# An antibody Fv against a Thermaceae thiol-specific antioxidant domain protein

The target is an alkyl hydroperoxide reductase subunit C/thiol-specific antioxidant domain-containing protein from Thermaceae, possibly just one domain of it. The site consists mostly of loops, near both ends of the sequence.

Target: MDLWEHLGFKRMLIVFEPDLNYLKRFQAHLLSLAERDWLVIVVLSPGSPLRLEGALRERVCVLVDHDGTLRLRYQAAPGTSYAVEKNGRVKQIWSSPPTPADILECSA

Starting Fv: VH: QVQLVESGAEVKKPGSSVKVSCKASGGTFSKLRISWVRQAPGQGPEWMGGIIVSSGTAKYAPKFQGRVTITADDFAGTVYMELSSLRSEDTAMYYCAKDYYEEGRIYLDVWGKGTTVTVSS VL: QSVLTQPPSVSAAPGQKVTISCSGSSSNIGDNPVSWYQQLPGTAPKLLIYDNSKRASGIPDRFSGSKSGTSATLGITGLQTGDEADYYCGTLDESSGFPLVFGGGTKLTVL

The predicted pose of the binder on its target:
């Protein structure tokens, strides 16, 4: 998957190495986020044990950072999160993953 | 090197539908993003919508939402645009074009030669 | 009609220079790269300029582009009769959420 593939189509929430409990908080909000053109992208390191099921697997994009170039480009530690506008500019950075309410507030 | 060829010209009656194909060659089809642009006589181009071939994700301009459907067939190497409930003002040249979307930029770097859809009673 | 405004026509003699303007807003030209397209009579548009000022492959250096604030300009020097065409600007428009909007076009006549 190419990170820029949705440029102009979607806003992106890029979340580096979240835990599953965090992602489950999104489950009830996935449709609302999608209706506002948010794409949730989870970036994992190689060998991550994280497995998505159900609506999370269908609606959340998973990207594996095999060579570490994404973590280096974004200077990301686990939990680092980026809100990216449709034009590719970073609107907001969080050191830990934002809630769905934080995301919806960012798009307002 | 990507080349795009639309299907042939069509004459349609009001209220009917048209489905235009766009065959891609000379590249990796699954990596394409394809836009559909129409141009009525004497007017500028108008972006109708587009598709990310790898995922099948489509986006439509609000003016066409509900009337246009864009799909991709990996096996045939072809993107389709279907416009329903045709009206006389839908008479235009219809183009498919390849999006360039890397490096935070969007522009249409390869265009098909277009096909005419005429809606008349 | 379009959020990008171009003059409907411009003209100049062979060998002269012409500029074509494209006016927009902070939600499109102001924050986003501009592309230019040439449409020769009876043909499909083709990419001329991308990323505000970069020429597409095979485009001679007498075509130039620039952007200032919320306006973009296409410049053509050494005009030739074969340059008679319609010219369109294009960019992403954040306010509409479209990945691409076009200007209404400028018809260049070479007299």
């Amino acid at each position: 998957m190419d990170l820029w593939e949705h440029l102009g189509f979607k806003r992106m929430l890029i979340v580096f190495e979240p835990d599953l409990n965090y992602l489950k908080r999104f489950q009830a909000h996935l449709l609302s986020l999608a209706e506002r053109d948010w794409l949730v992208i989870v970036v994992l390191s190689p060998g991550s044990p994280l497995r998505l099921e159900g609506a999370l697997r269908e609606r959340v994009c998973v990207l594996v950072d095999h060579d570490g170039t994404l973590r280096l480009r974004y200077q990301a530690a686990p939990g680092t999160s980026y809100a990216v506008e449709k034009n590719g500019r970073v609107k907001q950075i969080w050191s830990s993953p934002p809630t769905p309410a934080d995301i919806l507030e960012c798009s307002a | 090197q990507v080349q795009l060829v639309e299907s042939g010209a069509e004459v349609k009656k009001p209220g009917s539908s048209v489905k235009v194909s766009c065959k891609a060659s000379g590249g990796t089809f699954s990596k394409l993003r394809i836009s559909w642009v129409r141009q009525a006589p004497g007017q500028g181009p108008e972006w109708m919508g587009g598709i990310i071939v790898s995922s099948g994700t489509a986006k439509y301009a609000p003016k066409f939402q509900g009337r246009v459907t864009i799909t991709a067939d990996d096996f045939a190497g072809t993107v389709y645009m279907e416009l329903s409930s045709l009206r006389s003002e839908d008479t235009a040249m219809y183009y498919c074009a390849k999006d360039y979307y890397e490096e935070g930029r969007i522009y249409l770097d390869v265009w098909g030669k277009g096909t005419t859809v005429t809606v008349s009673s | 009609q379009s959020v990008l405004t171009q003059p409907p026509s411009v003209s100049a003699a062979p060998g002269q220079k012409v500029t074509i303007s494209c006016s927009g807003s902070s939600s499109n030209i102001g924050d986003n790269p501009v592309s230019w397209y040439q449409q020769l009579p009876g043909t499909a548009p083709k990419l001329l300029i991308y990323d505000n000022s970069k020429r597409a492959s095979g485009i001679p250096d007498r075509f130039s582009g620039s952007k200032s604030g919320t306006s973009a300009t296409l410049g053509i020097t050494g005009l030739q009769t074969g340059d008679e065409a319609d010219y369109y600007c294009g960019t992403l428009d954040e306010s509409s959420g479209f990945p691409l909007v076009f200007g209404g076009g400028t018809k260049l006549t070479v007299l």

H: and L: mark the binder's heavy and light chains, each numbered sequentially; unprefixed residues belong to the target. Nothing here is measured: every structure is a prediction, and every effect on binding is judged from that computed interface.

## The heavy and light chain loops

The first mutant has arginine in place of H:Thr57, tyrosine in place of H:Gly104 and leucine in place of L:Asn32. Predicted affinity is lower than for the starting design. Both original heavy-chain residues only graze the target, whereas L:Asn32 in CDR-L1 hydrogen-bonds to Asn87, which leucine's side chain cannot do. That loss may matter, but the mutant has no reliable pose and no swap is isolated.

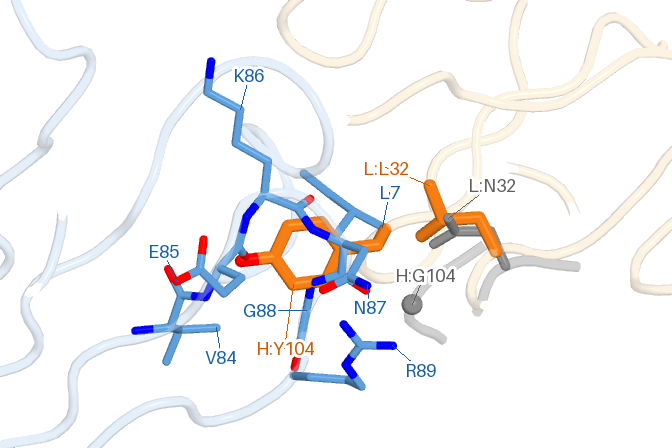
Tyrosine at H:104 and leucine at L:32, overlaid on the earlier pose near Leu7 and Asn87, with old side chains gray, new ones orange and target residues blue. These views use one predicted model apiece and draw its polar contacts as dashes; some don't hold up in repeat predictions, and the text doesn't count them.

Phenylalanine in place of H:Tyr101, with arginine in place of L:Leu92, also lowers predicted affinity. The CDR-H3 tyrosine rests against Trp4 and Glu5, and the CDR-L3 leucine against Asn87. One swap removes a hydroxyl and the other adds a long, charged side chain; with the pose uncertain, either could be responsible.

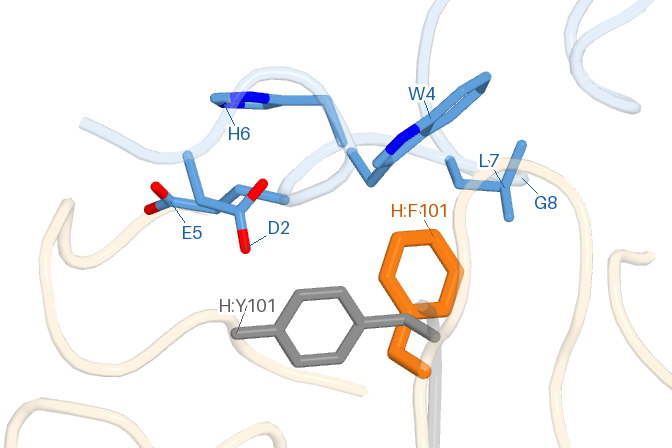
Phenylalanine at H:101, overlaid on the earlier pose beside Trp4 and Glu5.

With aspartate in place of H:Gly104 alone, predicted affinity drops. This CDR-H3 glycine brushes Leu7 and Asn87. The mutant cannot be placed with confidence, but a third consecutive acid after H:Glu102 and H:Glu103 may be unfavorable.

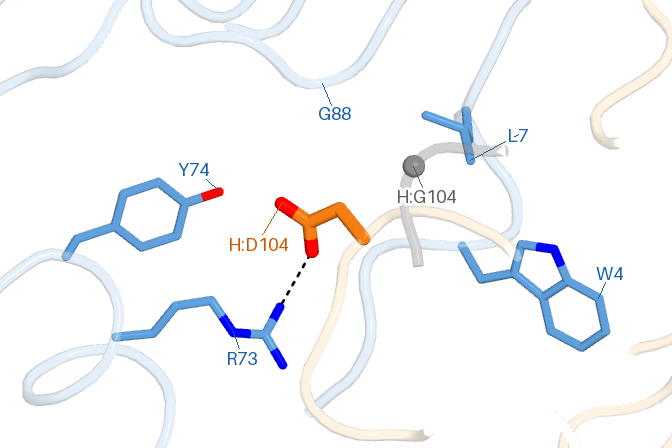
Aspartate at H:104, with Leu7, Arg73 and Gly88.

Tyrosine in place of H:Arg33 gives lower predicted affinity and no dependable pose. The CDR-H1 arginine hydrogen-bonds to the backbone of Glu5 and Leu7 while lying against Phe9. Tyrosine probably cannot replace a guanidinium group's multiple hydrogen-bond donors.

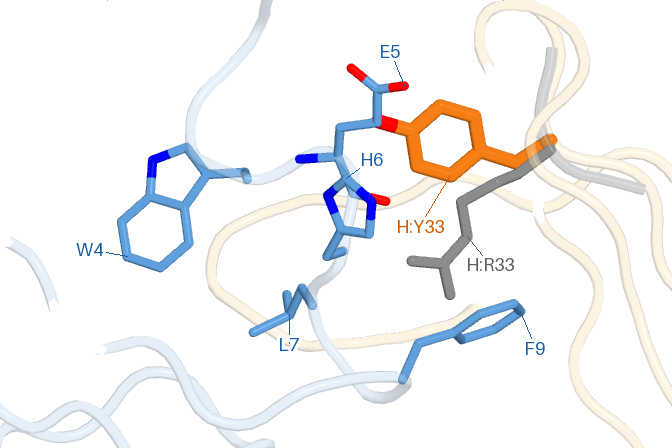
Tyrosine at H:33, overlaid on the earlier pose near Glu5, Leu7 and Phe9.

Next come phenylalanine in place of H:Ile106 and lysine in place of L:Glu94, and predicted affinity falls. The CDR-H3 isoleucine contacts Leu7, and the CDR-L3 glutamate hydrogen-bonds to Asn87. Extra bulk or reversed charge could be at fault, but no clear pose emerges. The starting design remains the best so far.

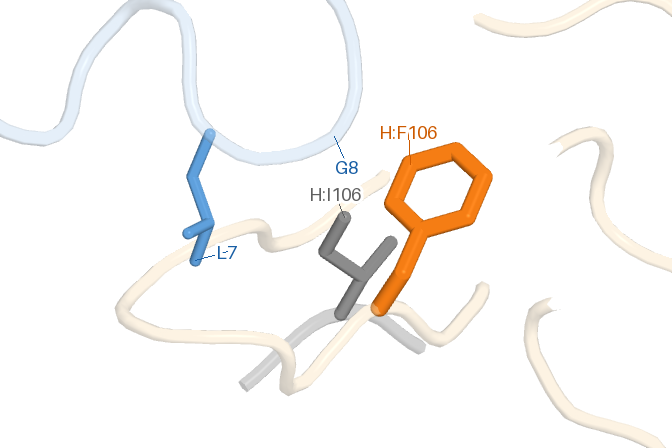
Phenylalanine at H:106, overlaid on the earlier pose beside Leu7 and Gly8.

## CDR-H2 and the target's N-terminus

Arginine in place of H:Ser54, together with leucine in place of H:Thr57, raises predicted affinity. Where serine hydrogen-bonded to Glu5, arginine forms a salt bridge and also reaches Met1. Threonine only skimmed His6, Phe9 and Lys10, whereas leucine settles against the latter two. Charge pairing and nonpolar contact may both help, and both swaps carry forward.

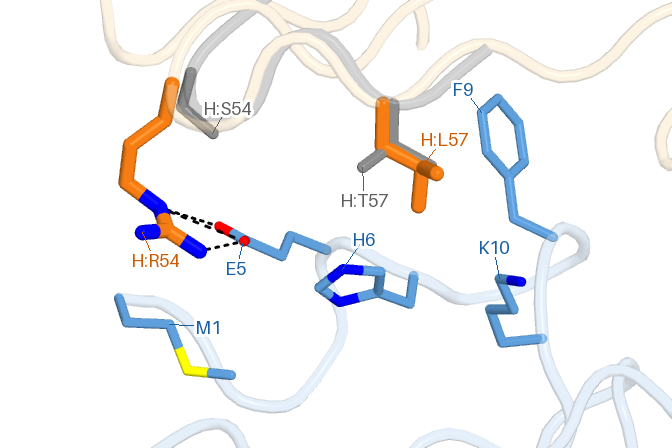
Arginine at H:54 and leucine at H:57, with Met1, Glu5, Phe9 and Lys10.

## CDR-H3 and CDR-L3

Predicted affinity rises with glutamine in place of H:Gly104, and the swap is kept. The contacts explain little: glutamine grazes Leu7 and Asn87 as glycine did, adding a light touch on Gly88, while H:Arg54 loses Met1. A neutral polar side chain may suit this spot better than aspartate, though the two were tried in different backgrounds.

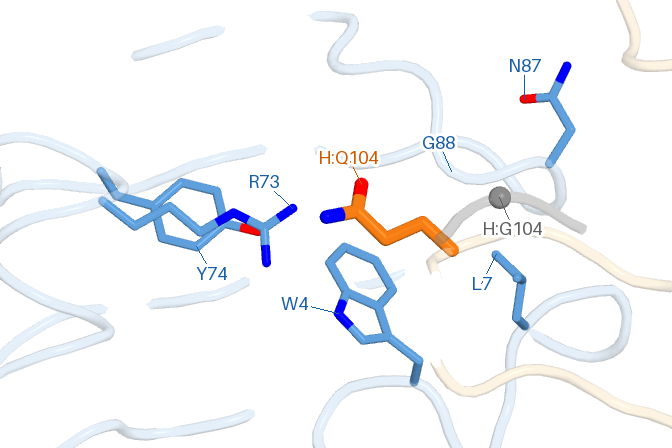
Glutamine at H:104, with Leu7, Asn87 and Gly88.

Aspartate in place of L:Gly97 brings higher predicted affinity and joins the best design so far. The CDR-L3 glycine had no persistent contact, but aspartate makes a salt bridge with Lys86. That attraction apparently outweighs repulsion from nearby Asp37.

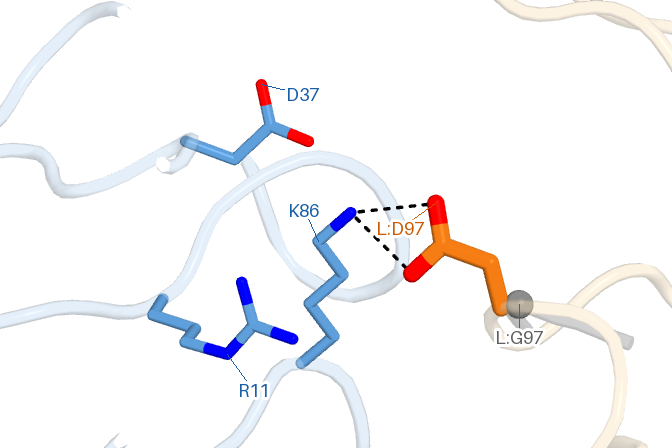
Aspartate at L:97, with Asp37 and Lys86.

The next mutant combines leucine in place of H:Arg105, leucine in place of H:Ile106 and threonine in place of L:Phe98. Predicted affinity is higher, so all three stay. As before, H:105 grazes Leu7 and H:106 rests on it. Threonine gives up phenylalanine's contacts with Glu85, Lys86 and Asn87, while neighboring L:Pro99 picks up Gly8 and Phe9. H:Arg54 regains Met1 but loses some packing against Glu5, and H:Lys59 loses a hydrogen bond to the Gly8 backbone. The loops may seat better overall, but no single swap can be credited.

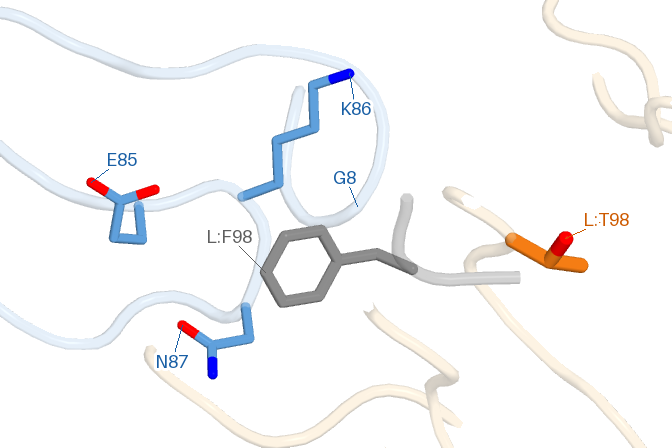
Threonine at L:98, with Glu85, Lys86 and Asn87.

With tyrosine in place of H:Leu106, tyrosine in place of L:Asp97 and glycine in place of L:Pro99, predicted affinity is much lower. The tyrosine at H:106 merely brushes Leu7 and Phe9, the Lys86 salt bridge disappears, and glycine loses proline's hold on Gly8 and Phe9. L:Glu94 gains packing against Asn87, apparently too little to compensate.

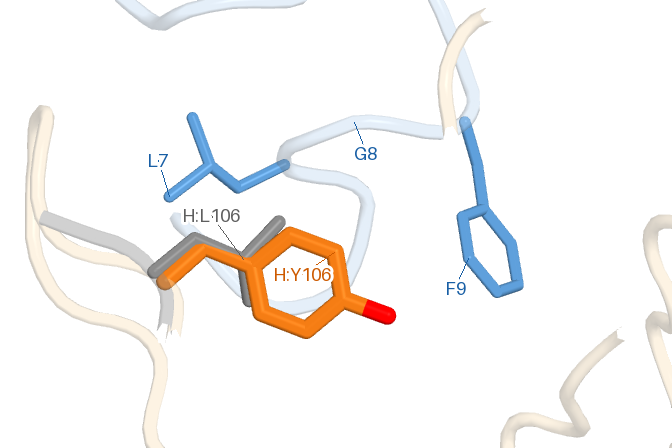
Tyrosine at H:106, with Leu7, Gly8 and Phe9.

## The heavy chain around Leu7 and Phe9

Serine in place of H:Gly50, arginine in place of H:Tyr101 and isoleucine in place of H:Leu106 leave predicted affinity about the same, and none is adopted. Serine in CDR-H2 meets Phe9 more fully than glycine, and isoleucine keeps the Leu7 contact. Arginine retains tyrosine's contacts with Glu5 and Leu7 and forms a salt bridge with Asp2, but gives up Trp4. H:Glu102 moves away from Asp2 and touches Trp4, while H:Leu57 loses Lys10 and L:Pro99 loses Phe9. Gains and losses seem to cancel.

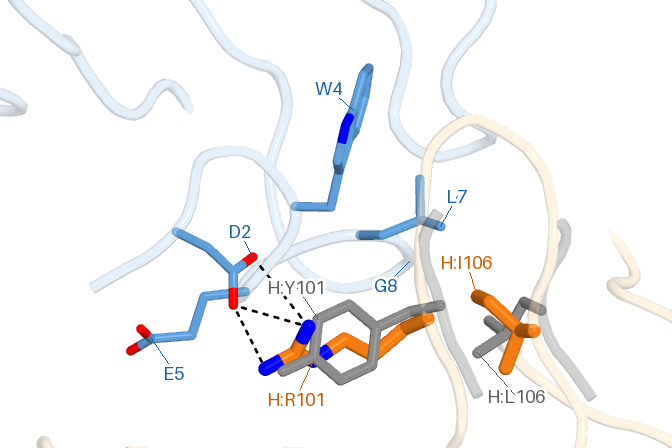
Arginine at H:101 and isoleucine at H:106, with Asp2, Trp4, Glu5 and Leu7.

Tyrosine in place of H:Arg33, now with serine in place of H:Leu105, sharply lowers predicted affinity and leaves the pose unresolved. The leucine had little contact with Leu7, so the loss of arginine's backbone hydrogen bonds is the likelier cause, consistent with the earlier single swap.

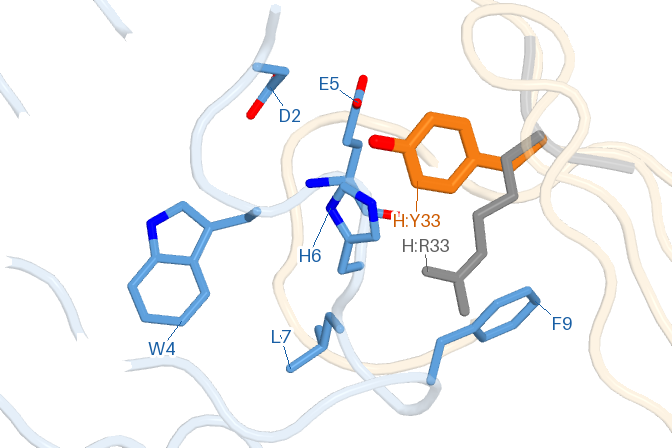
Tyrosine at H:33, overlaid on the earlier pose among Glu5, Leu7 and Phe9.

Predicted affinity is also far lower with asparagine in place of H:Arg33, again without a trustworthy pose. Asparagine can donate hydrogen bonds, but it is short and neutral. Together with tyrosine, it suggests that gripping the Glu5 and Leu7 backbone takes arginine's combination of reach, charge and donors.

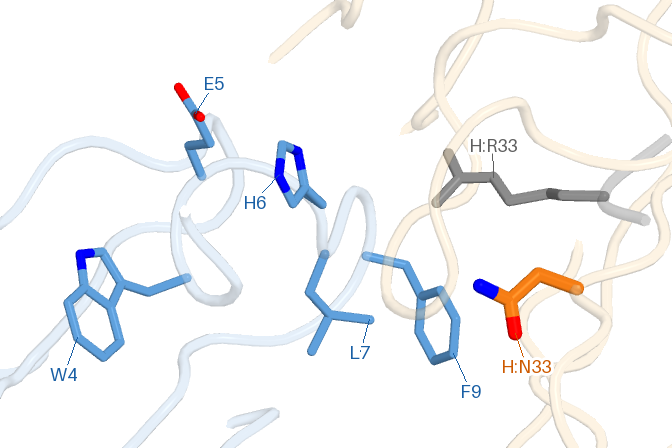
Asparagine at H:33, with Glu5, Leu7 and Phe9.

## The light chain at Lys86 and Asn87

Serine in place of L:Asn32, glutamine in place of L:Leu92 and glutamine in place of L:Asp97 cause a large fall in predicted affinity. The original residues supply, respectively, a hydrogen bond to Asn87, packing against it and the Lys86 salt bridge. No convincing pose remains, so the swaps cannot be ranked, but polarity alone seems insufficient here.

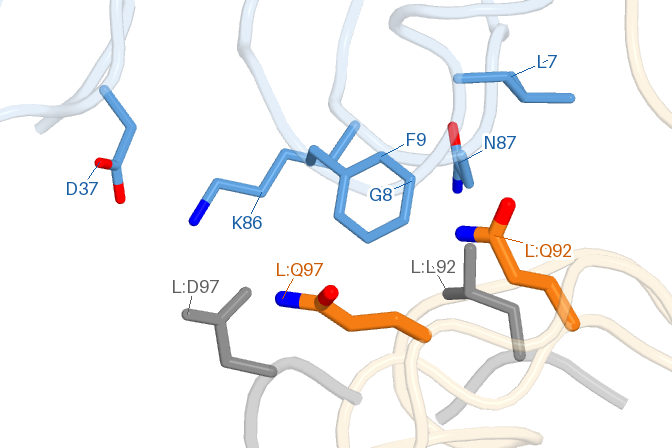
Glutamines at L:92 and L:97, with Asp37, Lys86 and Asn87.

## CDR-H2 beside His6

Valine in place of H:Ile52 leaves predicted affinity essentially unchanged and is not kept. Though one carbon smaller, it still contacts Glu5, His6 and Phe9, while H:Ser55 gains a hydrogen bond to His6 and H:Leu57 now touches that residue. Either branched side chain appears to fit.

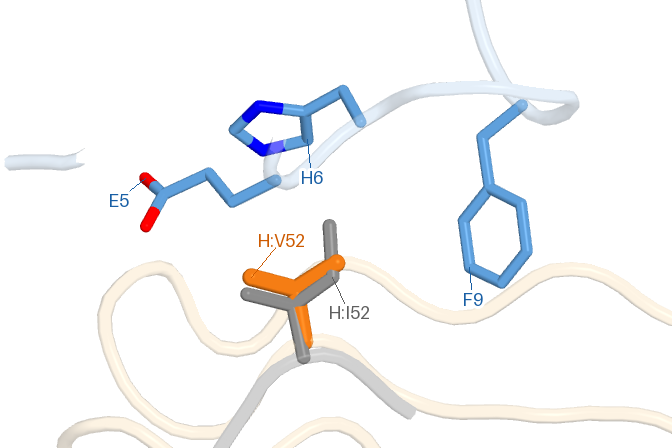
Valine at H:52, with Glu5, His6 and Phe9.

## The whole interface

The best design overall carries H:Arg54, H:Leu57, H:Gln104, H:Leu105, H:Leu106, L:Asp97 and L:Thr98. Its predicted affinity is far higher than at the start, and its interface is confidently modelled.

Final Fv: VH: QVQLVESGAEVKKPGSSVKVSCKASGGTFSKLRISWVRQAPGQGPEWMGGIIVRSGLAKYAPKFQGRVTITADDFAGTVYMELSSLRSEDTAMYYCAKDYYEEQLLYLDVWGKGTTVTVSS VL: QSVLTQPPSVSAAPGQKVTISCSGSSSNIGDNPVSWYQQLPGTAPKLLIYDNSKRASGIPDRFSGSKSGTSATLGITGLQTGDEADYYCGTLDESSDTPLVFGGGTKLTVL

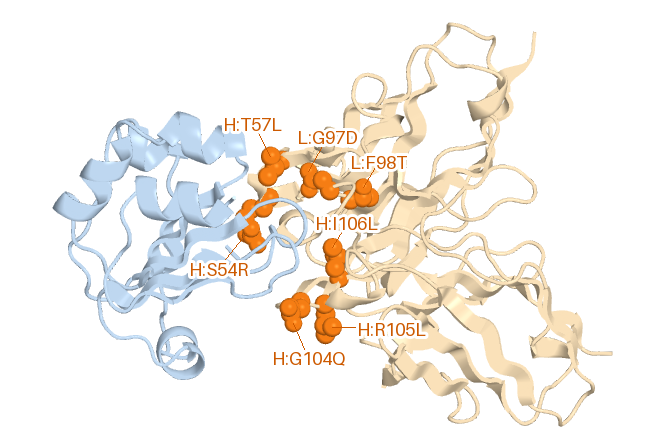
The final complex, with the target pale blue, the binder pale orange and side chains changed from the start as orange spheres.

Along the target's N-terminal stretch, the predictions favor arginine at H:33 for backbone hydrogen bonds and arginine at H:54 to pair with Glu5. Around these sit aliphatic side chains at H:52, H:57 and H:106, with H:Tyr101 covering Trp4 and L:Pro99 against Gly8 and Phe9.

Elsewhere they favor acids facing the target's basic residues: L:Asp97 at Lys86 and, though never varied, L:Asp31 at Arg89 and H:Glu102 and H:Glu103 at Arg73. Asn87 takes hydrogen bonds from L:Asn32 and L:Glu94 and packing from L:Leu92, while neutral H:Gln104 lies against Gly88 and Arg89 in the final model.

The predictions argue most clearly against replacing H:Arg33 or putting aspartate at H:104. Aromatics at H:106 and changes to the partners of Lys86 and Asn87 also look unfavorable, although that evidence comes only from combined swaps.